The target was a rhodanese-related sulfurtransferase from Actinomycetes.

Target sequence: MSYAGDLAPATAWDHIAAGAVLVDVRTEGEWTHIGVPDTSALNTEPVFIQWNLANGSNNPQFLAELLQAVPTEKSLVVLCRSGARSIAAATAATAAGYTAYNVLEGFEGEPDRYGDRVVNGWKNRKLPWR

Starting minibinder sequence: MSREERLKKFIEEVLAQLNLILEDSQELGFYLAKALSEGGVTAEEVVEKVRAYTVSIIKSIEEILRLIEEYEEEERQ

All structures and outcomes described here were computed, and none rests on a measurement of binding.

The first trial made the substitution K49H in the binder's second helix and left the ranking essentially unchanged. The lysine had formed a salt bridge with target E110, whereas histidine made a hydrogen bond to it. One polar contact apparently substituted for the other, and the starting sequence remained the working design, the best variant so far.

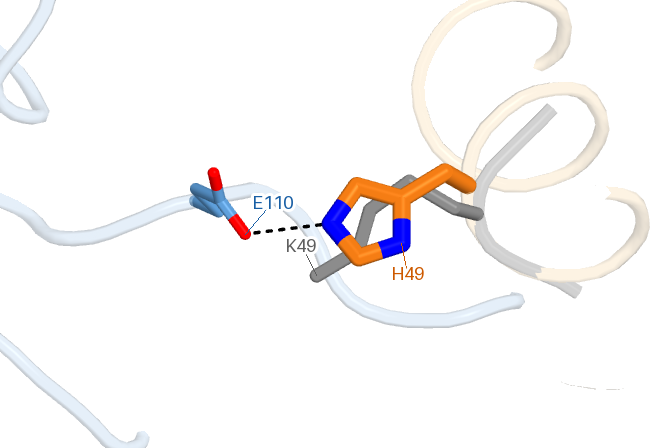
K49H beside target E110, with the old side chain in gray, the new one in orange and the target in blue. In every panel, a dashed line is a polar contact in that particular model; the text goes by what most predictions agree on, which may be fewer bonds.

L22M and D24R in the first helix, combined with K59L in the second, ranked far worse. L22 had rested against target G56, D24 had paired with target R81 and R117, and K59 with target D116. The variant could not be placed reliably on the target. An arginine facing two arginines was a plausible cause, although the three effects could not be separated.

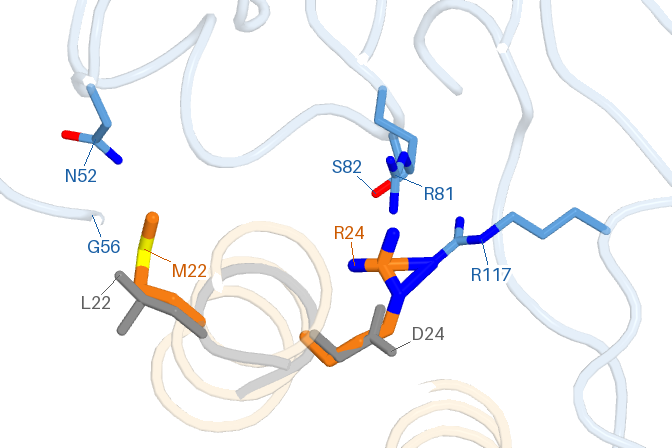
D24R and L22M with target N52, G56, R81, S82 and R117.

The third trial combined A16H, L20K and F30M along the first helix and ranked better. Alanine had made no consistent contact, but H16 lay against target E30 and H33. Position 20 only grazed target R81 before and after, position 30 exchanged target I87 for A84, and binder L22 lost its contact with target G56. The added histidine packing may have helped, but no substitution could be credited alone. All three entered the working design.

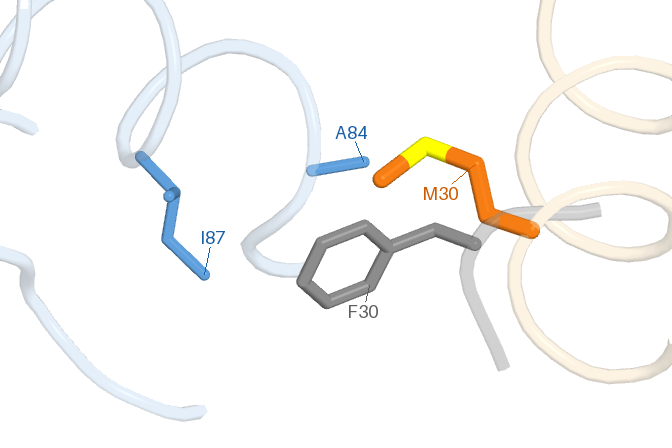
F30M with target A84 and I87.

With E13L, in the first helix, the design ranked about the same. Both side chains merely brushed target H33, so the hydrophobic leucine probably had little surface to bury. E13 was retained.

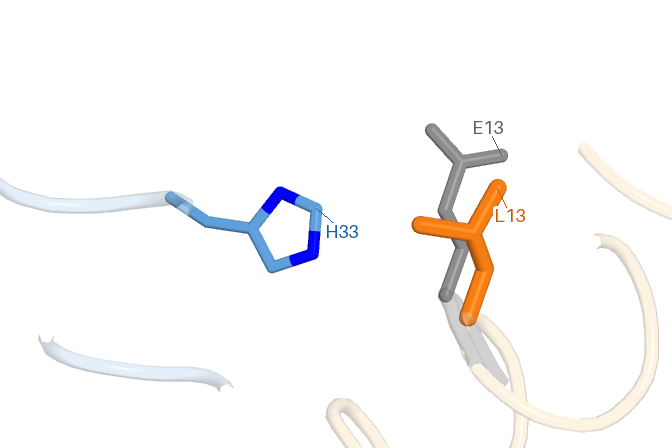
E13L beside target H33.

E13R, D24E and K59I together ranked far worse, and no dependable bound structure emerged. Binder E13 had been peripheral, so the likelier causes were lengthening the acid that engaged target R81 and R117, removing the charge that engaged target D116, or both.

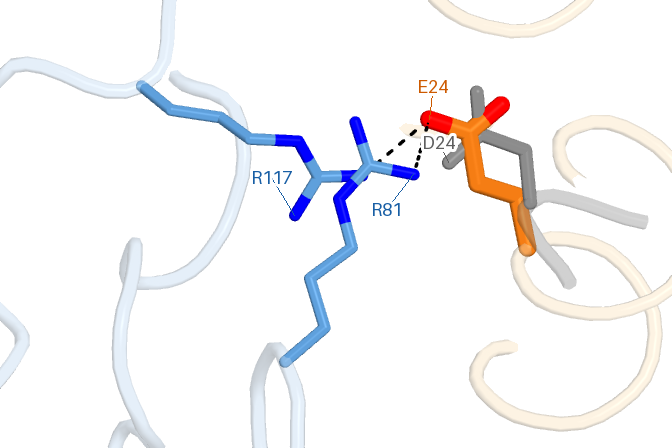
D24E with target R81 and R117.

Y53H, in the second helix, ranked worse. Tyrosine and histidine both lay against P111 in a target loop, so the contacts alone did not explain the difference. Aromatic rings often stack well on proline, and the smaller, more polar ring may have done so less effectively.

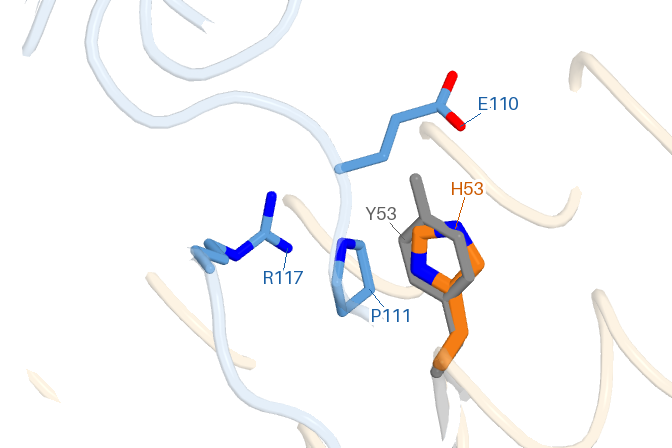
Y53H with target E110, P111 and R117.

E48L, on the same helix, made no appreciable difference to the ranking. A salt bridge with target R113 gave way to packing against that residue. Arginine offers an aliphatic stem as well as a charged tip, which may explain why either partner served. The working design kept E48.

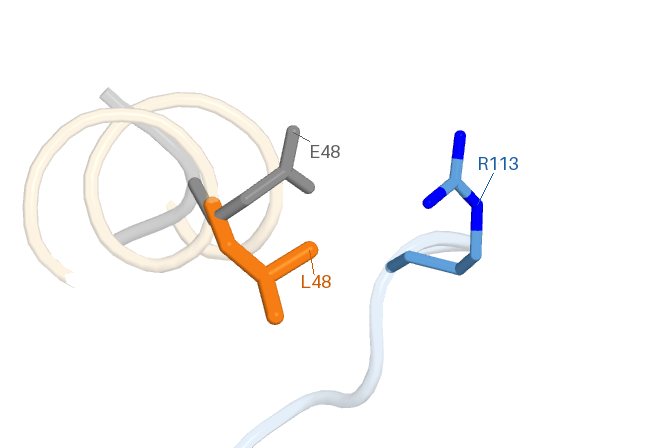
E48L beside target R113.

The eighth trial, E27R in the first helix, ranked worse. The glutamate had formed a salt bridge with target R81 and a hydrogen bond with target S82; with arginine, the binder's placement became uncertain. Reversing the charge presumably turned attraction to this basic loop into repulsion.

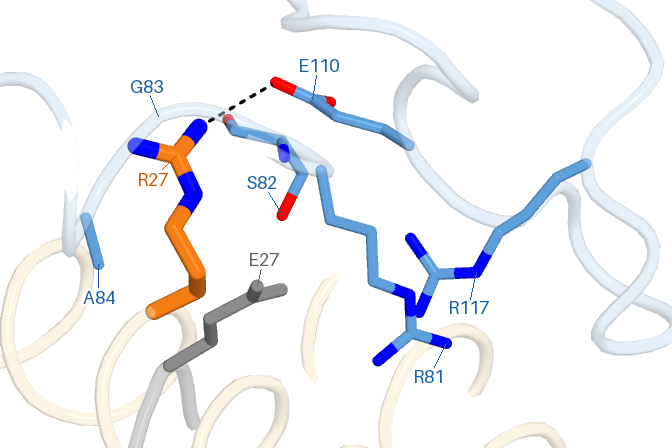
E27R with target R81, S82, G83, A84, E110 and R117.

When E27R was accompanied by E23D and D24Q, the design ranked far worse. The three original acids had formed salt bridges with target R81, R85 and R117, and the variant gave no trustworthy complex. The decline exceeded that for E27R alone, possibly because neutralizing D24 removed still more complementary charge, although its effect was not separated from that of E23D.

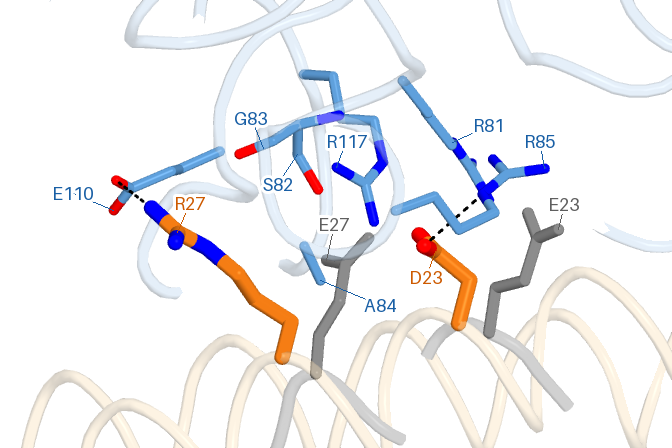
E27R and E23D with target residues including R81, S82, R85 and R117.

Y53V ranked worse than the working design. Tyrosine had covered target P111, whereas the valine variant had no well-defined position on the target. Taken with the histidine result, this suggested that the proline was better matched by a large aromatic ring than by a smaller side chain.

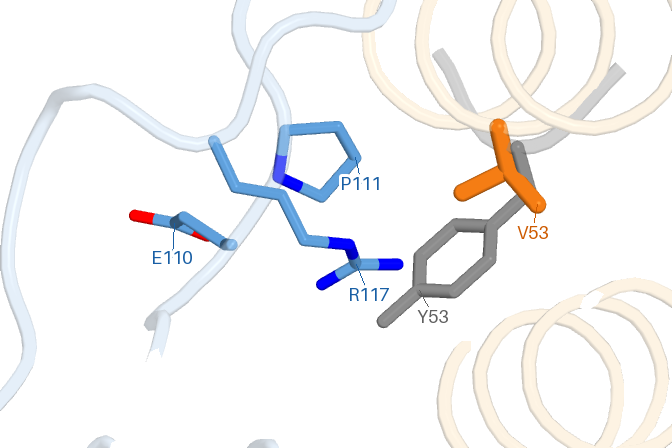
Y53V with target E110, P111 and R117.

The combination of H16N, N19S and D24W ranked far worse. In the working design, H16 had contacted target E30 and H33, and N19 had hydrogen-bonded to the backbone of target A54. The new contacts could not be assigned with confidence. Serine may have been too short to reach that backbone, and a bulky, neutral tryptophan could not have reproduced the salt bridges of D24.

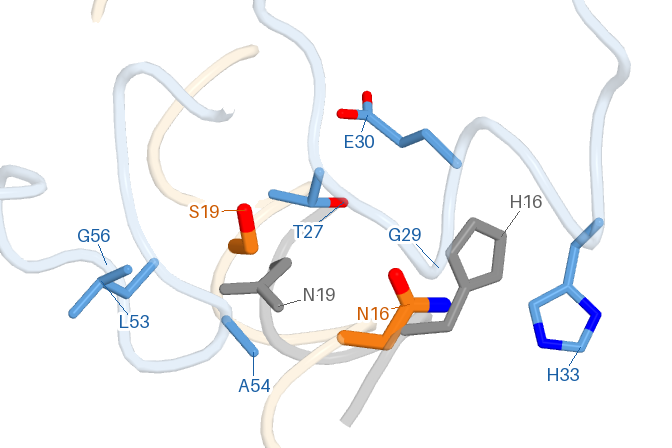
H16N and N19S with target residues including T27, E30, H33 and A54.

In the twelfth trial, K59Y ranked worse. The lysine had lain across target G115 while pairing with target D116, and without it the model did not settle on a binding arrangement. Tyrosine could offer packing surface but no positive charge, which pointed to the lost salt bridge.

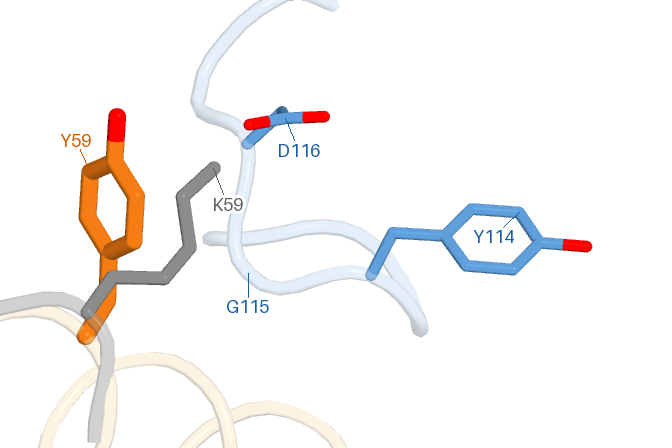
K59Y with target Y114, G115 and D116.

A variant carrying E13K, N19Q and K49R ranked worse. Position 13 lost its marginal contact with target H33, while R49 preserved the salt bridge with target E110. Q19 only skimmed target T27, L53, A54, G56 and R85, and lacked the backbone hydrogen bond made by asparagine. Because hydrogen bonds demand precise geometry, the longer amide was the most plausible cause, though it was not tested alone.

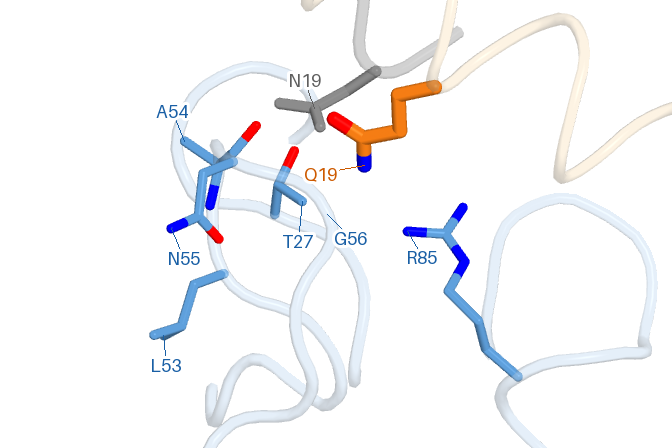
N19Q with target T27, L53, A54, N55, G56 and R85.

K59F ranked worse, and its bound structure was too uncertain to interpret. Like tyrosine, phenylalanine had no charge to offer target D116. The two results suggested that an aromatic ring was a poor replacement for a flexible, cationic side chain over target G115.

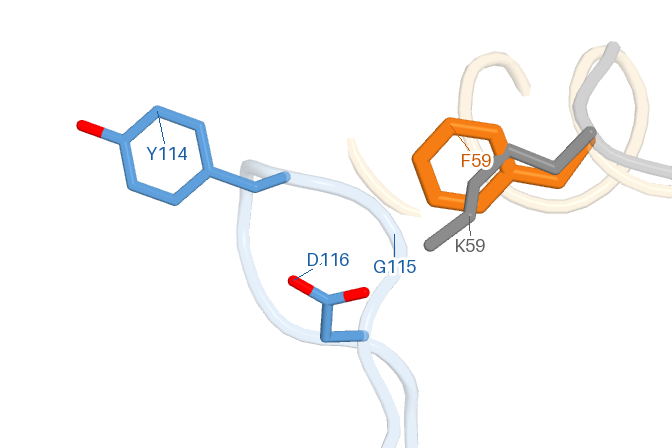
K59F with target Y114, G115 and D116.

K20L, which restored the starting residue in the first helix, ranked better. Where lysine had scarcely reached target R81, leucine packed against both R81 and target E30, although binder E27 lost its salt bridge with R81. Leucine probably covered the aliphatic parts of these side chains while removing a positive charge from a basic patch. It was carried forward, and the result implied that the third trial had gained despite L20K.

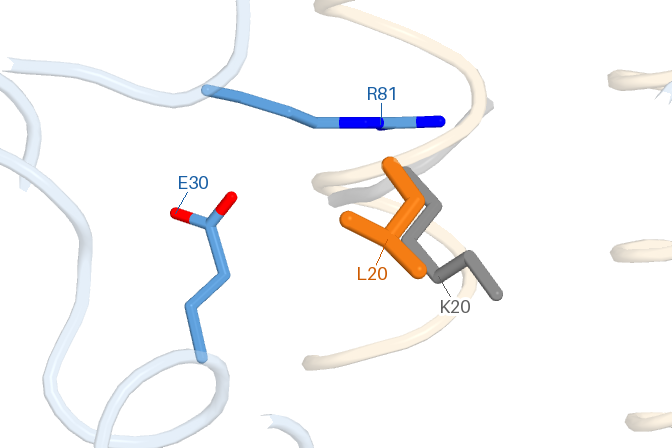
K20L with target E30 and R81.

E13D, L20N and S56Y, made together on this new working design, ranked far worse. D13 gained a hydrogen bond to target H33 and binder E27 regained its salt bridge, but N20 kept only a glancing contact with target R81. In the second helix, S56 had touched target P111 and hydrogen-bonded to target R117; tyrosine lay against P111, G115 and R117 without that bond. Lost leucine packing, crowding of the target loop, or both may have outweighed the added contacts.

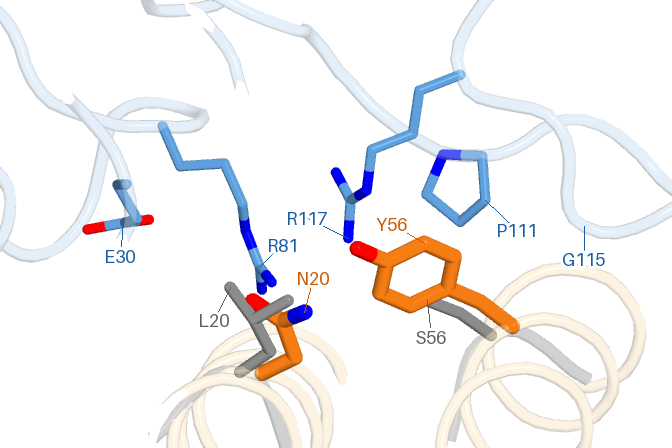
S56Y and L20N with target E30, R81, P111, G115 and R117.

On its own, D24E ranked worse. Glutamate formed salt bridges with target R81 and R117 just as aspartate had, so the contacts offered no direct explanation. The extra methylene may have required a less favorable conformation to reach the same partners.

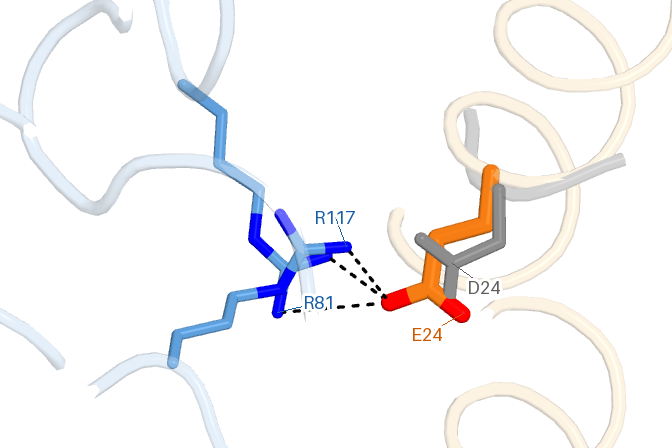
D24E with target R81 and R117.

L20E ranked about level with the working design. Leucine's packing was replaced by a salt bridge with target R81, and binder E27 also paired with that arginine again, but the new carboxylate lay close to target E30 and E108. Attraction, repulsion and lost packing may have roughly cancelled in this region of mixed charge. L20 was kept.

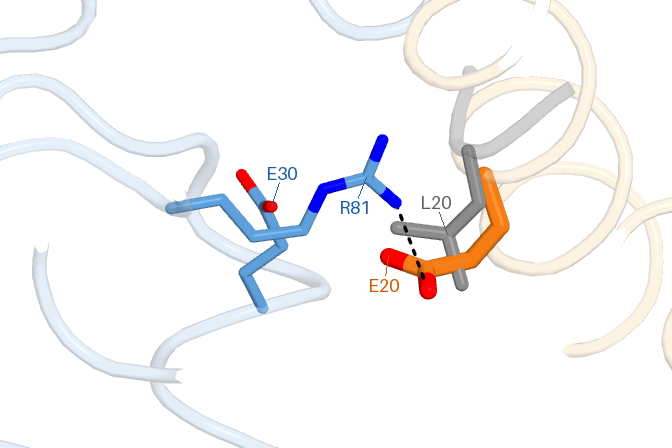
L20E with target E30 and R81.

The single substitution E23D, in the first helix, ranked far better. Glutamate had hydrogen-bonded to target N52 and had both packed against and paired with target R85. Aspartate gave up the N52 bond but made packing contacts and salt bridges with both R81 and R85. Elsewhere, binder N19 gained contact with target T27, while binder E27 settled against target S82 and hydrogen-bonded to the backbone of target G83. The shorter acid appeared to let the helix seat more closely, and it was adopted. Its presence in the ninth trial showed how accompanying substitutions can conceal a potentially favorable one.

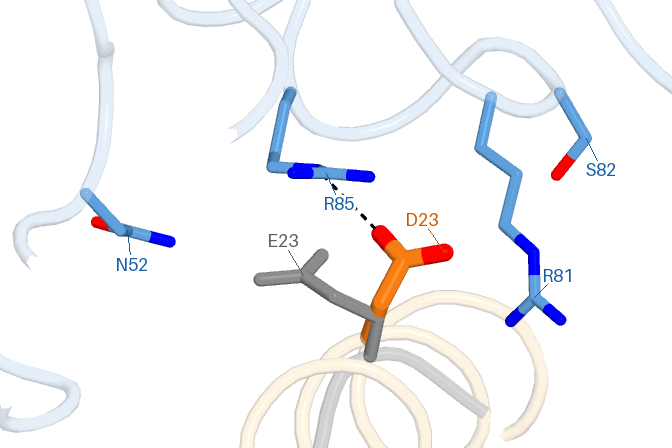
E23D with target N52, R81, S82 and R85.

This working design was the best of the series. It differed from the start by A16H, E23D and F30M, ranked far better than the start, and had a confidently predicted interface.

Final sequence: MSREERLKKFIEEVLHQLNLILDDSQELGMYLAKALSEGGVTAEEVVEKVRAYTVSIIKSIEEILRLIEEYEEEERQ

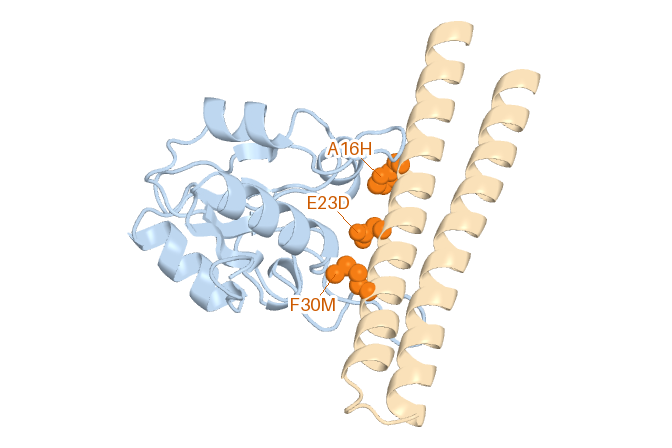
The final complex, with the target in pale blue, the binder in pale orange and the side chains that differ from the start as orange spheres.

Overall, the predictions favored an acidic first helix facing target R81, R85 and R117. Length mattered as well as charge: aspartate was preferred to glutamate at binder positions 23 and 24, while E27 hydrogen-bonded to target S82 and the backbone of G83 and A84. Around these acids, the favored binder had a short amide at 19 for the backbone of target A54, and leucine or glutamate in preference to lysine at 20. Binder H16 and M30 supplied flanking packing, although their separate contributions were unresolved.

On the second helix, the predictions favored a large aromatic ring at 53 against target P111, lysine at 59 beside target D116 and, less certainly, a small hydrogen-bonding residue at 56. Binder positions 13, 48 and 49 tolerated the single substitutions tried. The changes to avoid for predicted binding were positive charge at 20, 27 and probably 24, longer acids at 23 and 24, smaller side chains at 53, and uncharged residues at 59.